Scientist: The target is an antibiotic biosynthesis monooxygenase from Alphaproteobacteria: MFVVTVTFTLKPGTRDTFLPLMVENASTSLREEAGCQQFDVCLGDDPETVFLYEVYDDSAAFSAHLESVHFQSFDTAVADMIATKVVHQYSEVIR

The starting nanobody, numbered sequentially, is: DVQLQASGGGSVQAGGSLRLSCVASQNISDALFLGWYRQVPGSQRERVALITPLKTSYAGSVEGRFTISRDNAKNSIYLQMNNLKPEDSAVYYCRALGRYDYWGQGTQVTVSS

Computed backbone of the complex, before any changes:
């Protein structure tokens, strides 16, 4: 079990364009990647912050996600909308 | 604060070569992926070349002409561009994705006939 968290801080005024693209990437990942177990798009009080909670079988499954056509298309489509992106990875998960 | 510094752009005639360099201020050995992208005004950024832990890949339009490489000791990413064509004219951006997502400021490549 391999957990990835992503925090996006968006440029002002880009949220309405970013979110549909992000949701499409999340749903495609769940549907088409055998190693993607969970992909949550989380919103809080700050309209420019988007948080992702992602669960993969292992680190190789996460690498496969990063190499996928749907991720690469999403990634280039939103590149100019993002102010910051922070990625954390967790290989040990206690339940 | 300067995380990635791109250089090596310029003007060249079609058929010519350029080598782009990108120096990171941080260690890039643990990056999730490294890449070069390009953008023509009014268009989305286009992936040109990518290094992941598993493989190196290229856009079809540049395969066989461009080579991405890395030098971890120098914290550097390179793009060797051979047999340049006018359609390769763009601003070229290097990128390093790890814990943080860093983009270079861009370097202009102009190819004329």
């Amino acid at each position: 079990m391999f957990v990835v968290t992503v925090t996006f801080t968006l440029k002002p005024g880009t949220r309405d364009t970013f979110l549909p693209l992000m949701v499409e990437n999340a749903s495609t990942s769940l549907r088409e990647e055998a190693g993607c177990q969970q992909f949550d798009v989380c919103l809080g009080d700050d309209p420019e912050t988007v948080f992702l909670y992602e669960v993969y079988d292992d680190s190789a499954a996460f690498s496969a996600h990063l190499e996928s056509v749907h991720f690469q298309s999403f990634d280039t489509a939103v590149a100019d909308m993002i102010a910051t992106k922070v990625v954390h990875q967790y290989s040990e998960v206690i339940r | 604060d300067v995380q990635l510094q791109a250089s090596g752009g310029g003007s060249v005639q079609a058929g010519g070569s350029l080598r782009l360099s990108c120096v990171a201020s941080q260690n890039i050995s643990d990056a999730l992926f490294l890449g070069w992208y390009r953008q023509v005004p009014g268009s989305q950024r286009e992936r040109v070349a990518l290094i992941t832990p598993l493989k190196t890949s290229y856009a079809g339009s540049v395969e066989g002409r461009f080579t991405i490489s890395r030098d971890n000791a120098k914290n550097s990413i390179y793009l060797q561009m051979n047999n340049l064509k006018p359609e390769d004219s763009a601003v070229y951006y290097c990128r390093a994705l790890g814990r943080y997502d860093y983009w270079g400021q861009g370097t202009q490549v102009t190819v004329s006939s």

Colleague: All structures and binding effects here are computed estimates, untested by experiment.

Scientist: Is Phe33Lys, in the binder's CDR1, a predicted upgrade over the starting sequence?

Colleague: No, it's a downgrade. Lysine forms a salt bridge with target Asp75 but gives up phenylalanine's packing against target Leu66 and Phe71, and CDR3 loses contacts with target Lys85. The new charge pair apparently cannot repay those losses.

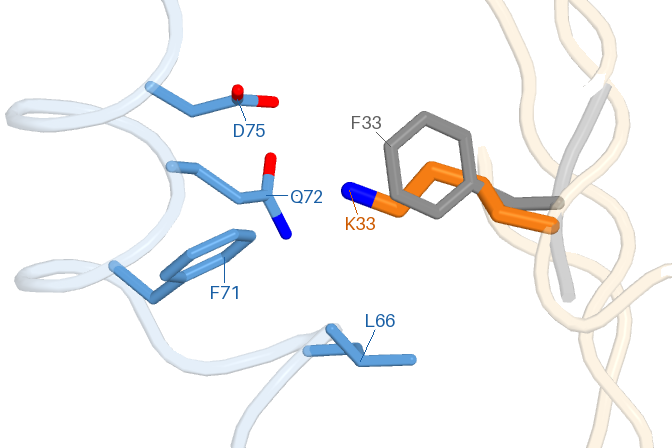
Phe33Lys near target Leu66, Phe71 and Asp75, with the old side chain gray, the new one orange and target residues blue. Each close-up shows one of several predicted models, with close polar atoms joined by dashes; the text goes by what most predictions agree on, which may be fewer bonds.

Scientist: Does the Leu32Arg variant bind less well in the model?

Colleague: Yes, far less well, with no reliable placement on the target. This CDR1 leucine rests against target Phe62, Leu66 and Val87, a greasy patch that probably cannot accommodate a long, charged side chain.

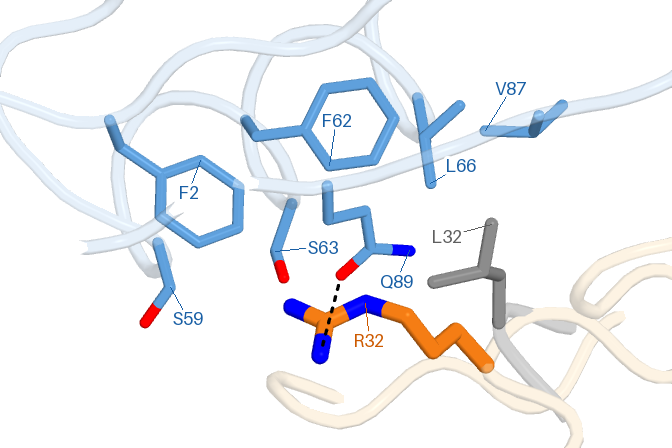
Leu32Arg near target Phe62, Leu66 and Val87.

Scientist: How does Leu50Asp/Tyr100Ser affect the modelled bound state?

Colleague: It is greatly destabilised, and the binding position becomes uncertain. In the parent sequence, CDR2's Leu50 grazes target Gln72 and CDR3's Tyr100 lies against target Val86. Both swaps remove nonpolar surface, and either could be responsible.

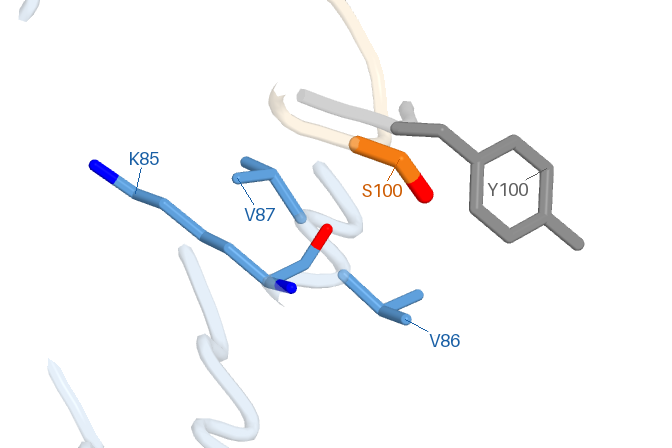
Tyr100Ser overlaid on the parent pose, near target Lys85, Val86 and Val87.

Scientist: Is Leu50Phe/Arg99Val predicted to bind weaker or stronger?

Colleague: Weaker, most likely. Phe50 reaches target Glu67, while Val99 in CDR3 keeps the backbone hydrogen bond to target Val87 but loses arginine's contact with target His88. Binder Leu32, Phe33 and Leu97 also slip off target Phe62, Phe71 and Lys85, respectively, suggesting a poorer overall fit.

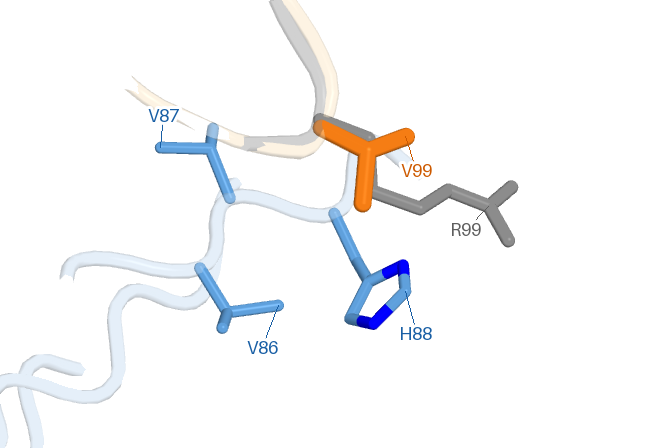
Arg99Val near target Val86, Val87 and His88.

Scientist: Is Asp101His expected to be an upgrade?

Colleague: No, it's a large downgrade, without a dependable docked structure. CDR3's Asp101 sits against target Lys85, and their backbones hydrogen-bond. A small acid may suit that positive neighbour better than a bulkier ring does.

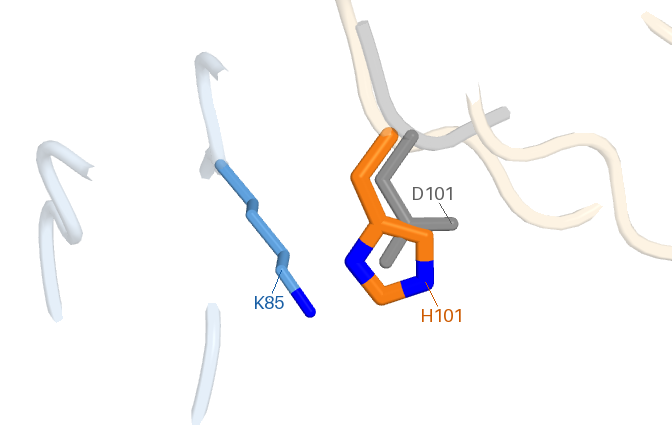
Asp101His overlaid on the parent pose, near target Lys85.

Scientist: Is the Tyr100Phe variant predicted to bind less well?

Colleague: Yes, much less well, and the model cannot place it confidently. Only the hydroxyl goes, and the ring could still cover target Val86, so the contacts don't explain this result.

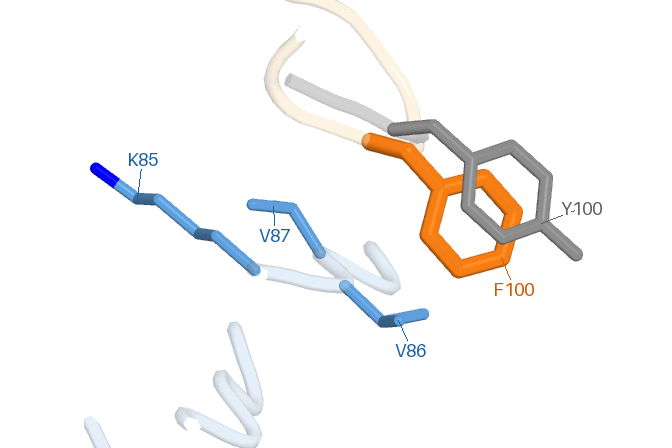
Tyr100Phe overlaid on the parent pose, near target Lys85, Val86 and Val87.

Scientist: What does Leu32Thr/Tyr100Glu do to the computed bound state?

Colleague: It is severely destabilised, with no trustworthy arrangement. Threonine offers less nonpolar surface to target Phe62, Leu66 and Val87, and glutamate replaces the ring on target Val86 with a charge. Either mismatch could matter.

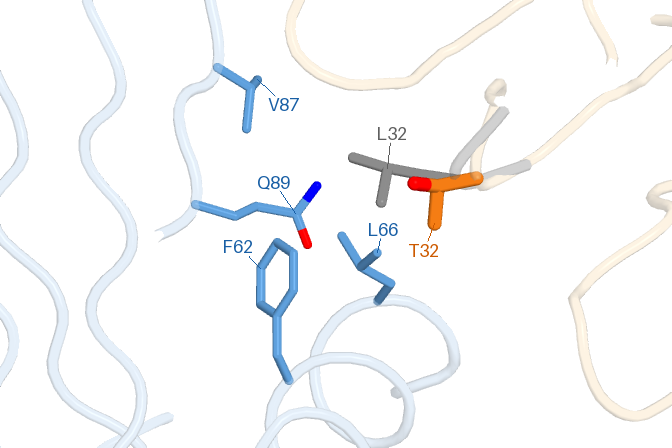
Leu32Thr overlaid on the parent pose, near target Phe62, Leu66 and Val87.

Scientist: Would Leu54Thr, in CDR2, be expected to bind weaker or stronger?

Colleague: Stronger, the model predicts. Leucine leans on target Ser63 and Glu67, whereas threonine hydrogen-bonds to Glu67. A small hydroxyl-bearing side chain seems better matched to this polar stretch of helix. This variant becomes the parent sequence.

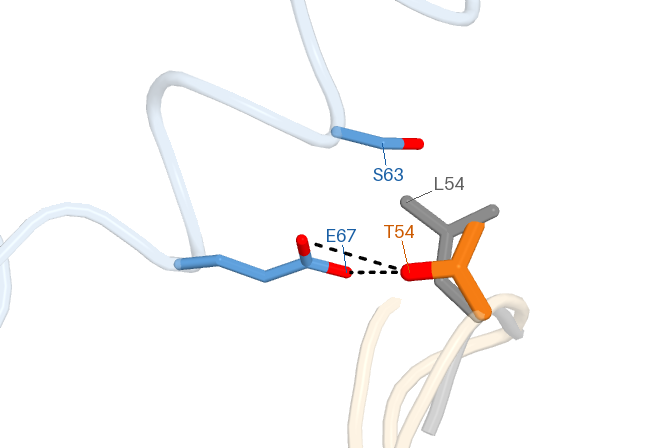
Leu54Thr near target Ser63 and Glu67.

Scientist: Is Arg99Lys/Tyr100Asp a predicted upgrade over that parent?

Colleague: No, it's a steep downgrade, and the docking is unreliable. The original pair lies along the target strand at Val86, Val87 and His88. Lysine preserves the positive charge, while aspartate is a poor partner for valine, though their effects aren't separated.

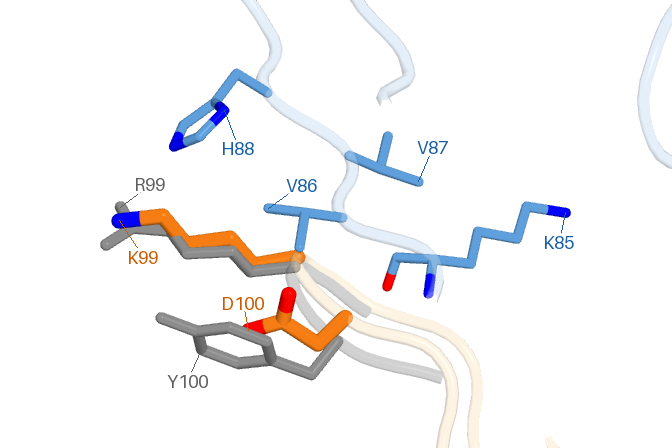
Arg99Lys/Tyr100Asp overlaid on the parent pose, near target Val86, Val87 and His88.

Scientist: Does Leu32Pro/Arg99Phe bind less well in the model?

Colleague: Yes, far less well, with no convincing bound structure. Proline may distort the loop that presents Leu32 to target Phe62 and Leu66, while phenylalanine puts a rigid ring where arginine meets target His88. Either could upset the fit.

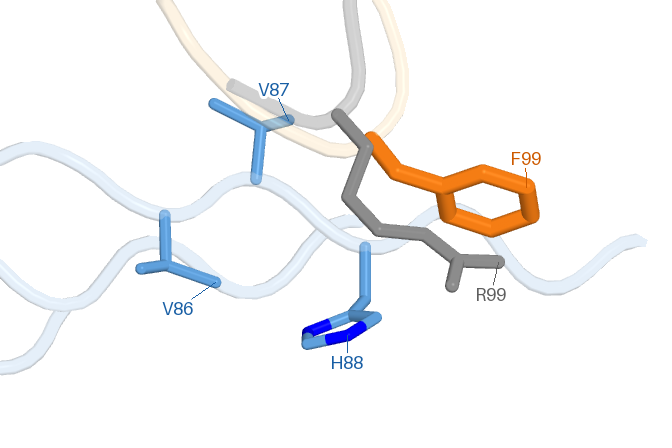
Arg99Phe near target Val86, Val87 and His88.

Scientist: How would you characterise the impact of Leu50Met/Thr52Gly on the bound state?

Colleague: It is predicted to be stabilised. Flexible Met50 settles against target Gln72, which leucine only brushed. Gly52 surrenders threonine's hydrogen bond and packing with target Glu67, but binder Pro53 now meets target Ser63 and Glu67, and Thr54 adds a backbone hydrogen bond to Glu67. CDR2 seems to seat more closely, though neither swap can take sole credit. Both join the parent sequence.

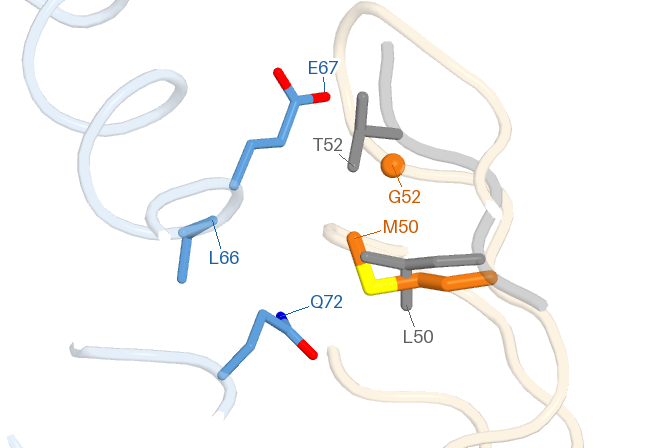
Leu50Met/Thr52Gly near target Leu66, Glu67 and Gln72.

Scientist: Is Leu32Gln predicted to bind weaker or stronger than this parent?

Colleague: Much weaker, most likely. Glutamine hydrogen-bonds to target Gln89 but abandons target Phe62 and Leu66. Binder Phe33 and Leu97 lose their packing too, and binder Asp101 approaches the like charge of target Asp75. Leucine appears to anchor more than its own patch.

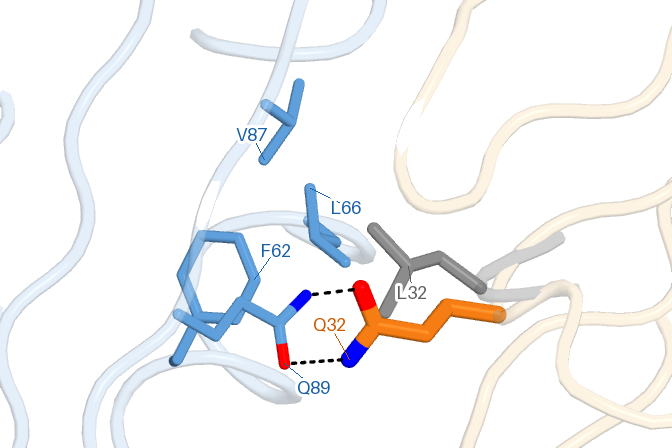
Leu32Gln near target Phe62, Leu66 and Gln89.

Scientist: Does the model call Thr54Tyr an upgrade?

Colleague: No, a large downgrade. Tyrosine lies against target Ala60 and Ser63 and retains the backbone hydrogen bond to target Glu67, but threonine's side-chain bond is gone. That polar contact seems worth more here than added bulk.

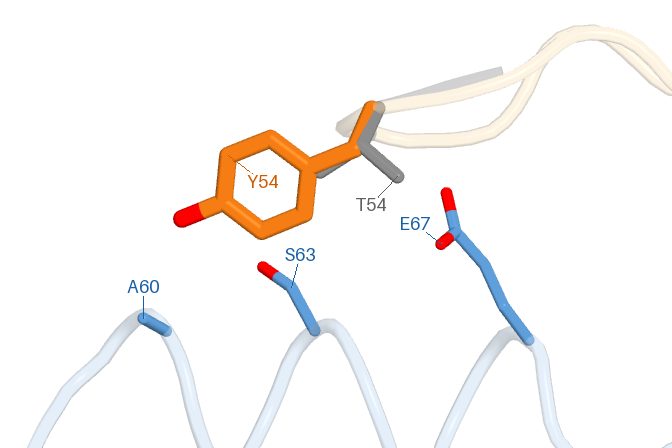
Thr54Tyr near target Ala60, Ser63 and Glu67.

Scientist: Is Arg99Ile expected to bind less well?

Colleague: No, about as well. Contact with target His88 disappears, but the backbone bond to target Val87 survives, and binder Met50 gains contact with target Glu67. Arginine's charge looks dispensable here. The parent sequence stays as it is.

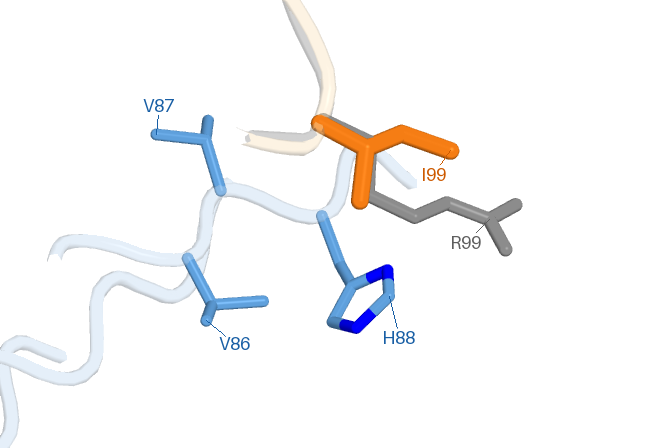
Arg99Ile near target Val86, Val87 and His88.

Scientist: What is the modelled impact of Gly98Ser, in CDR3, on the bound state?

Colleague: It is essentially unaltered. Serine, like glycine, only skims target Val87, and binder Met50 again reaches target Glu67. There seems to be room for a small side chain but little to gain, and the parent keeps glycine.

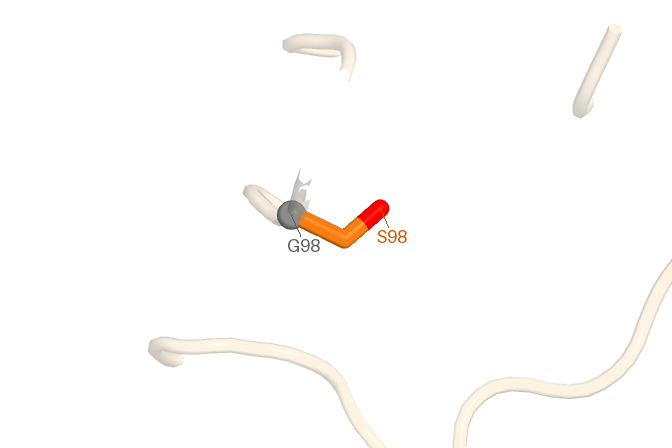
Gly98Ser, with no target residue close enough to be drawn.

Scientist: Would Phe33Tyr/Asp101Glu be expected to bind weaker or stronger?

Colleague: Much weaker, by prediction. Tyr33 keeps target Phe71, adds target Leu66 and hydrogen-bonds to target Asp75. However, the longer Glu101 brings its negative charge near that same aspartate and loses the backbone bond to target Lys85, while still resting against it. Repulsion and poorer strand pairing are plausible causes, but neither swap is isolated.

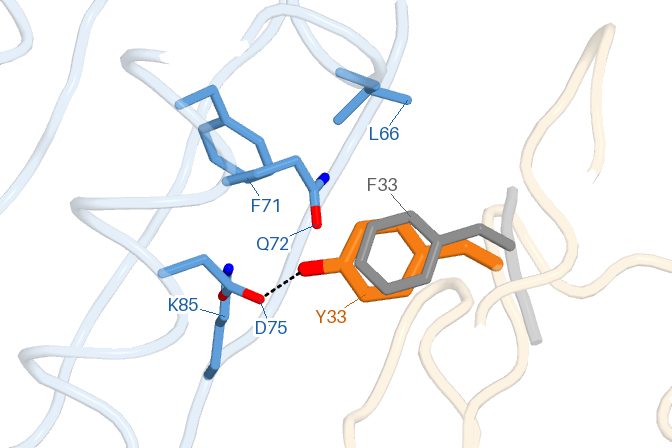
Phe33Tyr near target Leu66, Phe71 and Asp75.

Scientist: Is Leu97Met/Tyr100Phe a computed upgrade?

Colleague: No, it's a sideways move, and isn't carried forward. Met97 in CDR3 trades leucine's packing on target Lys85 for glancing contacts, while Phe100 still covers target Val86. Binder Asp101 loses its backbone bond to Lys85, but binder Arg99 gains a hydrogen bond to target His88. Since Tyr100Phe alone fares badly in the starting sequence, its effect seems to depend on the surrounding residues.

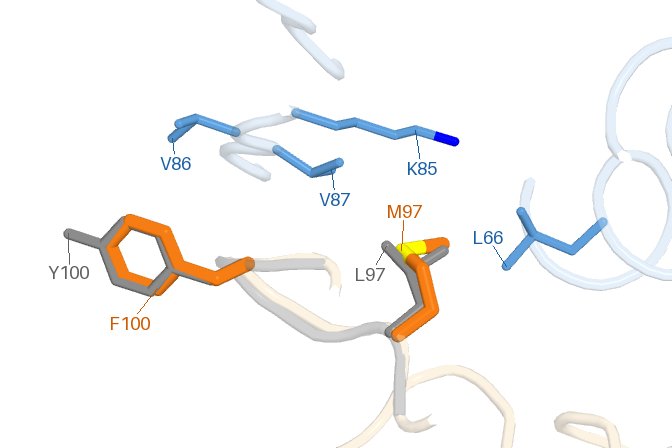
Leu97Met/Tyr100Phe near target Leu66, Lys85, Val86 and Val87.

Scientist: Does Leu97Val/Arg99Asn bind less well in the model?

Colleague: Yes, far less well. The shorter Val97 has no lasting target contact, and Asn99 loses the backbone bond to target Val87, merely brushing the strand. Binder Tyr100 leaves target Val86, and Asp101 loses its backbone bond to target Lys85. Together, the swaps seem to peel CDR3 away.

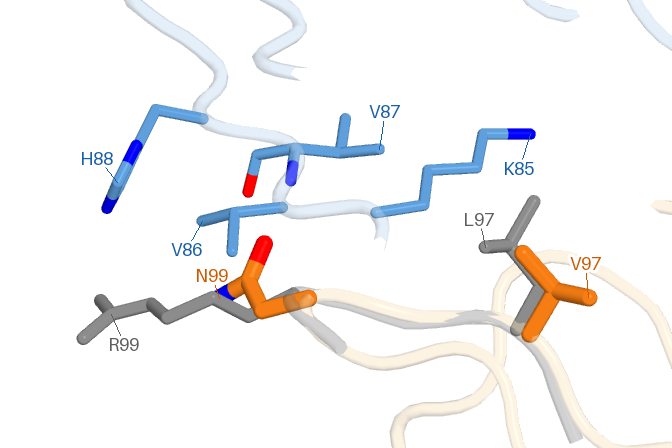
Leu97Val/Arg99Asn near target Lys85, Val86, Val87 and His88.

Scientist: Which design comes out best overall?

Colleague: The one carrying Leu50Met/Thr52Gly/Leu54Thr, which has a confidently modelled interface and is predicted to bind far better than the start: DVQLQASGGGSVQAGGSLRLSCVASQNISDALFLGWYRQVPGSQRERVAMIGPTKTSYAGSVEGRFTISRDNAKNSIYLQMNNLKPEDSAVYYCRALGRYDYWGQGTQVTVSS

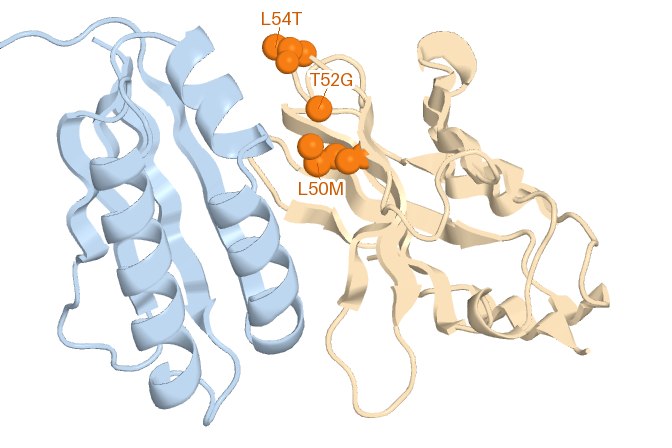
The final complex, with the target pale blue, the binder pale orange and side chains that differ from the start as orange spheres.

Scientist: What does this target want from a binder?

Colleague: The predictions favor nonpolar CDR1 anchors, with Leu32 against target Phe62 and Leu66, and Phe33 against target Phe71. In CDR2, they favor a small hydrogen-bonding threonine at 54 for target Glu67, plus Met50 paired with Gly52, with the methionine on target Gln72 and Pro53 close to the helix.

For CDR3, they favor backbone pairing from positions 99 and 101 to target Val87 and Lys85, supported by Leu97, an aromatic ring at 100, most safely tyrosine, and aspartate at 101. Position 98 tolerates serine, and 99 tolerates isoleucine. Binder Arg95 and framework Arg45 also form salt bridges with target Asp75 and Asp80, respectively, though no variant tests them.

The modelled results argue against trading CDR1's nonpolar packing for polar contacts, putting a bulky ring at 54, bringing an acid near target Asp75, or loosening CDR3 from the target strand.